The target is putative sulfurtransferase 18 from Mesangiospermae.

Target sequence: MDASKSVEDVVTVDVHAAKELLNSGHGYLDVRTNEEFSKSHVENALNIPYMFKTQEGKVENPEFLAQVSALCDKEDSLVVACNSGGRSLKASAELLAAGYKNVKNMAGGYSAWVDSGFAGDAAPAEELKTACKFRR

Starting minibinder: QRERRRRRFFRFFEENYDAIRFLLTAFQFGVKPSDYSREQRRIYYRMKRFFEEFRREFRELFPEFLSEDELDLLELLLERR

Modelled complex:
């Protein structure tokens, strides 16, 4: 389970299914860079970058799992998203391998969310059952 | 010539751009090549051949056509056996 997880084991949902999951208590985990997040994001989303941009290229965040575990429990229900689905698919696989139980990758990422007309919508806040913290 | 094959690769990619992007979405949903249409399989396997030929410069070939996330997906899709 935790040692064998791959991207093939990740459950992926489209933005409409993701919106329903968020309305029912899933937290939105945005794995884009802080720069991308600060320009525009789902309100009440938690931002924990999966990768950083450097002058030398992209570098994976070595503290990704530690940062998620500081803010989320492994039983929490998470919709994981980046901009178009690449980073979030990898991040979702890593979370599954680390024992997170209820992880969904959002296909098409934040780009598809905006294209669907949801740009002004927020992840439900404190009425959610999720343990994810609410940050910008 | 390498340059001629490179231009043929770009032409193939441009002609099949929408289908390739659809395959990236299908990949995320776990659709396997066994469930592709005949045309989708043809495009998929042709892309795999080009990927193997241009592996080292692959990401540098597409920055104007695909986002970084889409390139990540395409590499994941094409690196599979």

All structures and outcomes here are model predictions, and experiments might tell a different story.

## Trial 1

We begin with two binder substitutions, Glu70 to Gln and Leu77 to Ala, which score below the starting design. Glu70 only grazes the target's Ser84, and Leu77 has no lasting contact, so the old contacts hardly explain the drop. The variant cannot be placed reliably on the target.

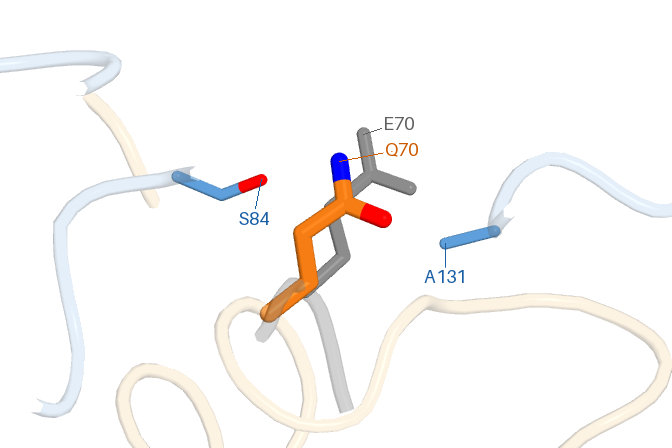
Glu70 to Gln near Ser84 and Ala131, with the old side chain gray, the new one orange and target residues blue. These views use one predicted model apiece and draw its polar contacts as dashes; the text counts only contacts that most of the models share.

## Trial 2

Gln28 to Asn with Leu76 to Asp ranks worse than the start. Gln28 hydrogen-bonds to the target's Thr12 and Asn105, while Leu76 rests against its Lys90. No dependable pose emerges, but asparagine may fall short of Asn105, and aspartate lacks leucine's nonpolar surface.

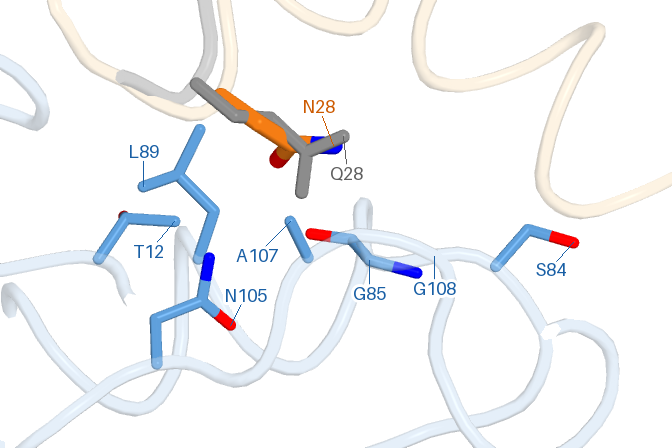
Gln28 to Asn, with target residues including Thr12, Asn105 and Ala107.

## Trial 3

Together, Gln28 to Ala, Glu68 to Asp and Glu70 to Gln are predicted to diminish binding. Alanine cannot form side-chain hydrogen bonds, and shortening Glu68 might strain its salt bridge to the target's Lys58. With the new placement uncertain, both explanations remain guesses.

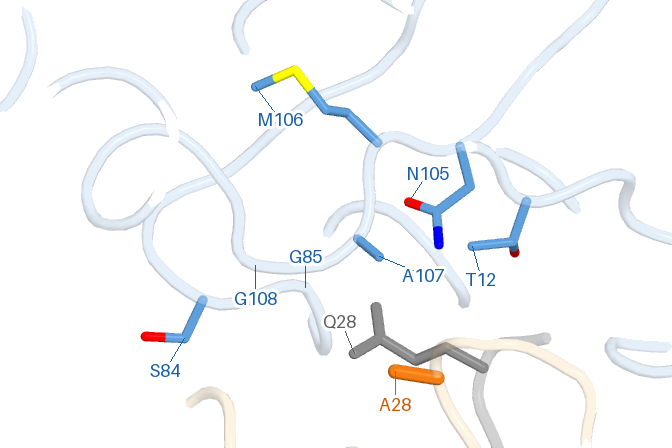
Gln28 to Ala beside the target's Thr12, Asn105 and Ala107.

## Trial 4

Next, Asp69 to Tyr with Asp72 to Lys scores below the start. Asp69 hydrogen-bonds to the target backbone at Asn83, Ser84 and Arg87, and pairs with that arginine's charge. Asp72 forms salt bridges with the target's Lys58 and Lys90. A bulky ring and a reversed charge probably suit this positive patch poorly, though the resulting pose is unclear.

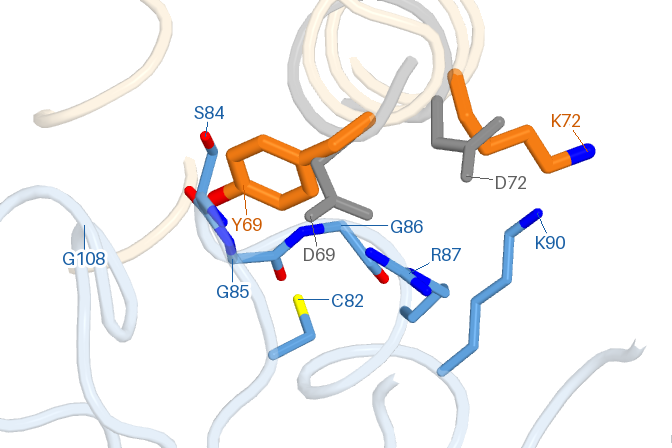
Asp69 to Tyr and Asp72 to Lys, overlaid on the earlier pose near the target's Arg87 and Lys90.

## Trial 5

Gln28 to Arg plus Glu70 to Lys ranks worse, so we keep the starting design. We have no trustworthy new contacts. Arginine may be too long for the site by the target's Asn105, and added positive charge may be unwelcome near its basic residues.

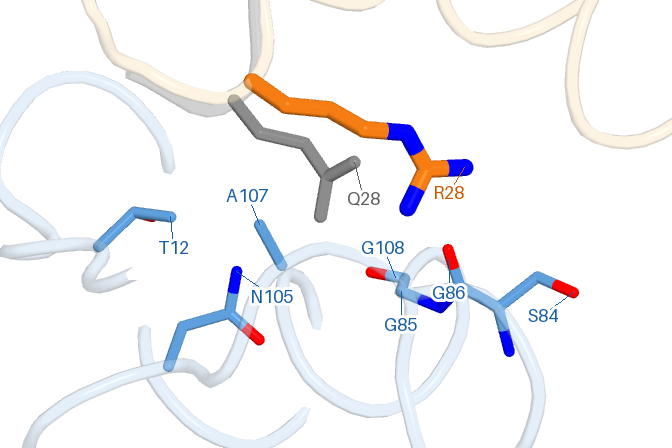
Gln28 to Arg, laid onto the earlier pose by the target's Thr12 and Asn105.

## Trial 6

Now Glu68 to Asp, Asp72 to Gly and Leu73 to Asn are predicted to diminish binding, and leave the pose unresolved. Glycine gives up the salt bridges to the target's lysines and may loosen the binder's third helix. Asparagine puts a polar group where leucine covered the target's Gly85 and Gly86.

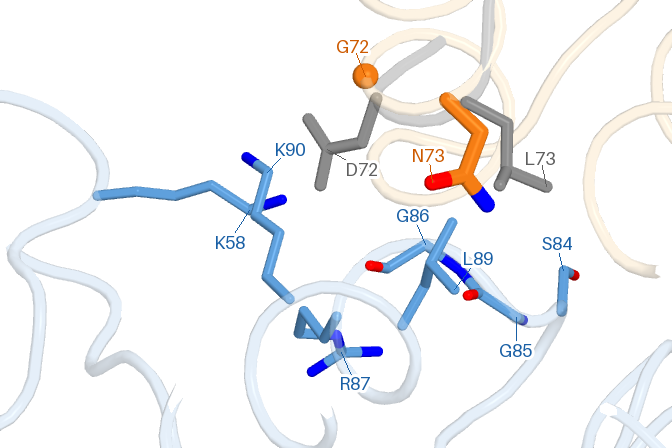
Asp72 to Gly and Leu73 to Asn, superimposed on the earlier pose near the target's Lys58, Gly86 and Lys90.

## Trial 7

Gln28 to Ser, Phe29 to Ile and Asp69 to Glu together score below the start. Phe29 lies across the target's Thr12, Val13, Asp14 and Ala107, a surface isoleucine may cover less well. Glutamate keeps Asp69's charge but could overshoot its backbone partners. Without a reliable structure, we can check neither idea.

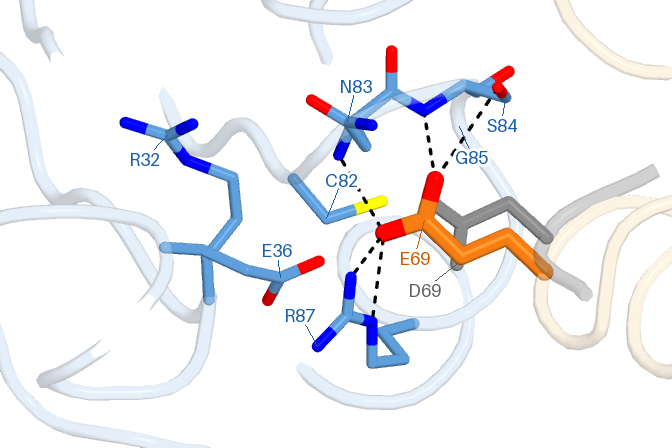
Asp69 to Glu near the target's Asn83, Ser84 and Arg87.

## Trial 8

With Glu68 to Lys and Arg80 to Met, the design ranks worse. Arg80 has no consistent partner at this stage, whereas Glu68 pairs with the target's Lys58. Repulsion between lysines is plausible, although the variant's position is uncertain.

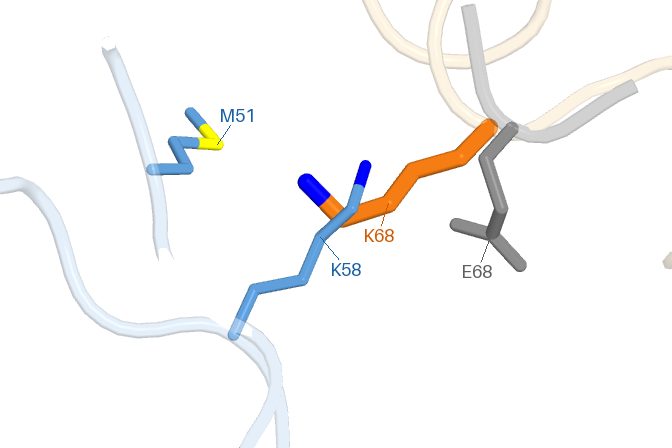
Glu68 to Lys, overlaid on the earlier pose beside the target's Met51 and Lys58.

## Trial 9

Asp69 to Gln with Leu76 to His is predicted to diminish binding. Neutral glutamine cannot keep the salt bridge to the target's Arg87, and histidine may fit less well along its Lys90. Again, no convincing pose emerges.

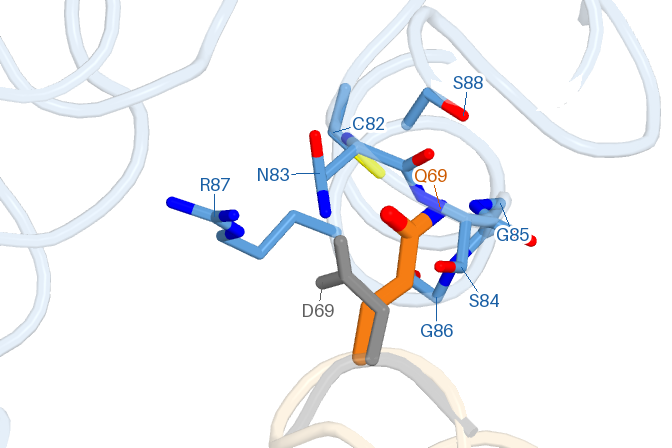
Asp69 to Gln, placed on the earlier pose near the target's Asn83, Ser84 and Arg87.

## Trial 10

Gln28 to Ile, Ser67 to Asn and Glu70 to Asp score below the start, which remains the best design so far. Isoleucine's side chain cannot hydrogen-bond to the target's Asn105, and replacing Ser67 may disturb its bond to the target's Ser84. The new contacts are undetermined.

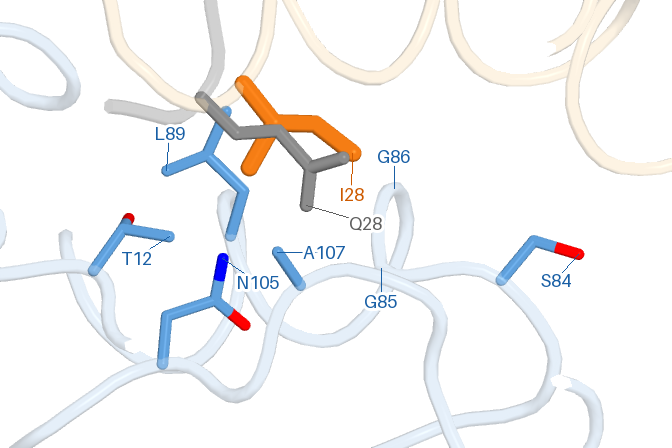
Gln28 to Ile among the target's Thr12, Leu89 and Asn105.

## Trial 11

Ser67 to Asp with Leu71 to Val ranks far better, and we carry both forward. Where Ser67 hydrogen-bonded to the target's Ser84, Asp67 also reaches Asn83. The binder's Glu70 settles against Ser84, while its Asp72 loses contact with the target's Gly86. Position 71 has no steady contact before or after, so a carboxylate anchoring the target's loop is the likelier explanation, though neither substitution is tested alone.

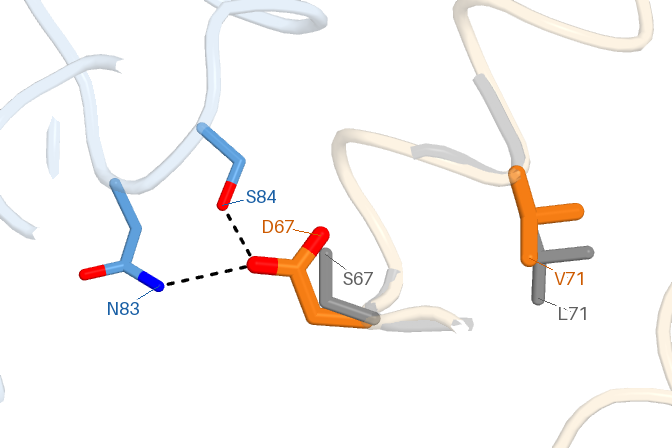
Ser67 to Asp and Leu71 to Val, with the target's Asn83 and Ser84.

## Trial 12

Phe27 to Ile and Glu70 to Thr score far below the best design so far. These positions lose their respective contacts with the target's Leu89 and Ser84. The binder's Leu73, Leu76 and Gln28 also let go of Leu89, Lys90 and Asn105. New contacts, including a salt bridge from binder Lys32 to target Glu8, apparently cannot make up for the lost packing.

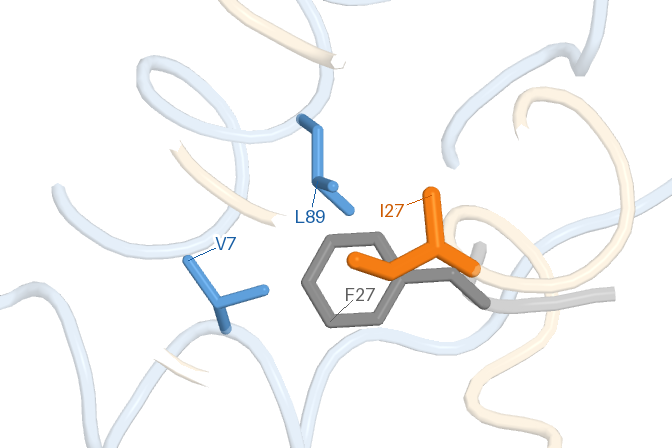
Phe27 to Ile beside the target's Val7 and Leu89.

## Trial 13

Gln28 to Pro, Pro63 to Glu and Glu68 to Asp are predicted to boost binding, and all are kept. Pro28 gives up the target's Asn105 and Ala107, but retains the backbone hydrogen bond to Thr12 and nestles against Thr12 and Leu89. Its rigid, nonpolar ring may suit that surface.

Binder position 63 stays out of contact, position 68 only brushes the target before and after, and Asp72 regains the target's Gly86. We cannot separate the substitutions' contributions.

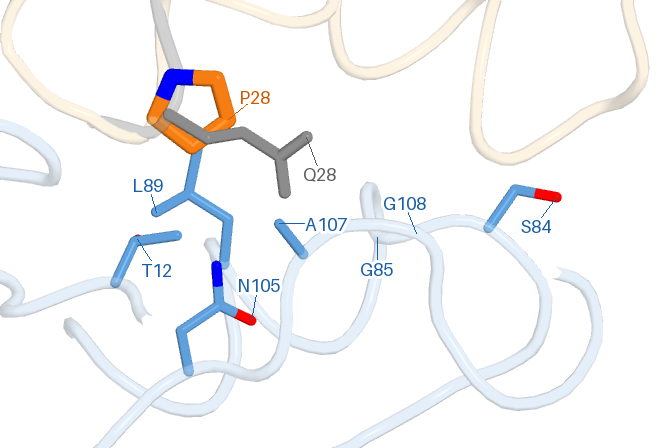
Gln28 to Pro near the target's Thr12, Leu89 and Asn105.

## Trial 14

Tyr17 to Gly with Glu70 to Gln ranks worse than the best design so far and is dropped. Position 70 now only skims the target's Ser84, although binder Asp68 gains a salt bridge to target Lys58. Position 17 has no regular target contact either way, but glycine could destabilize the first helix.

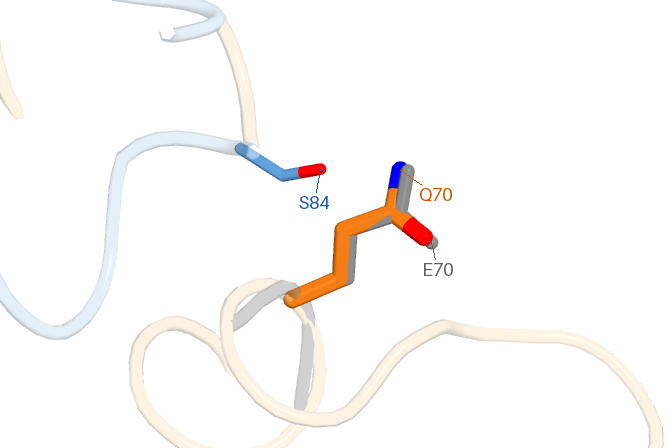
Glu70 to Gln beside the target's Ser84.

## Trial 15

Pro28 to Gln and Asp67 to Ser restore the starting residues there, and score far below the best design so far. Gln28 recovers the target's Asn105 but lacks proline's packing against Thr12 and Leu89, while Ser67 misses the target's Asn83. This suggests that Pro28, Asp67 or both matter, and we retain them.

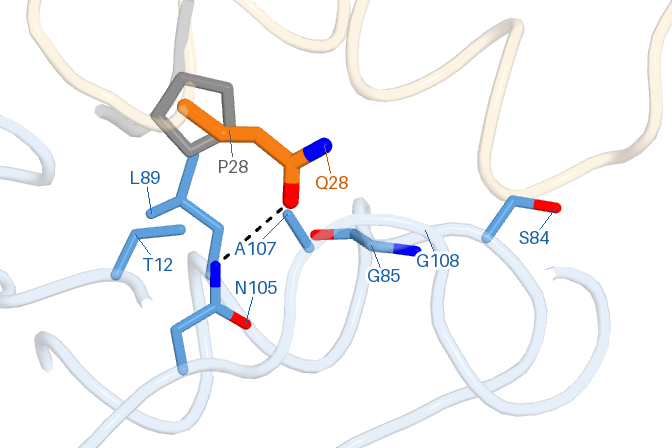
Pro28 to Gln near the target's Thr12, Leu89 and Asn105, with the old binder laid onto the new pose.

## Trial 16

Asp68 to Thr, Asp69 to Gln and Glu70 to Asn rank far worse, with no credible pose. This neutralizes an acidic stretch of the binder. Asp69 is its most engaged residue, so losing the salt bridge to the target's Arg87 is a likely contributor.

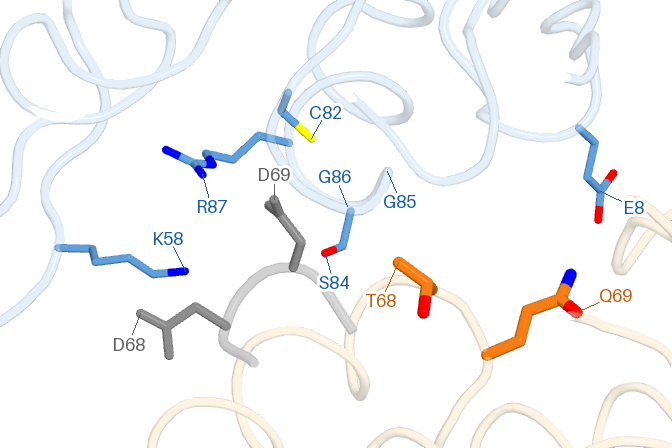
Asp69 to Gln and Asp68 to Thr, overlaid on the earlier pose near the target's Lys58, Ser84 and Arg87.

## What the predictions favor

The overall best comes from trial 13 and ranks far better than the start. It carries Gln28 to Pro, Pro63 to Glu, Ser67 to Asp, Glu68 to Asp and Leu71 to Val, and its interface is confidently predicted.

Final sequence: QRERRRRRFFRFFEENYDAIRFLLTAFPFGVKPSDYSREQRRIYYRMKRFFEEFRREFRELFEEFLDDDEVDLLELLLERR

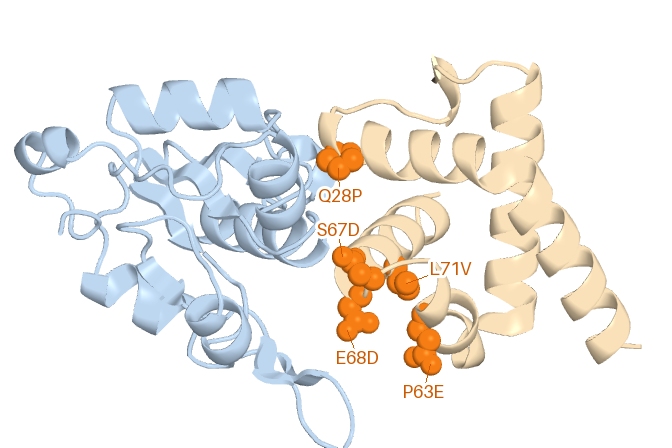
The final complex, with the target pale blue, the binder pale orange and side chains that differ from the start as orange spheres.

So what does this target want? On the binder's first helix, the predictions favor nonpolar rings: Phe27, Pro28 and Phe29 cover the target around Val7, Thr12, Leu89 and Ala107. They also favor short acids, Asp67 and Asp69, against the target's Asn83 to Arg87 stretch, and Asp72 between its Lys58 and Lys90. The binder's Glu70, Leu73 and Leu76 add packing, and Arg80 pairs with the target's Glu8.

Because substitutions always come in groups, lessons about single positions are tentative. Still, the predictions argue against neutralizing or reversing the acids, shrinking the phenylalanines, making the contacting leucines polar, or putting glycine into the helices.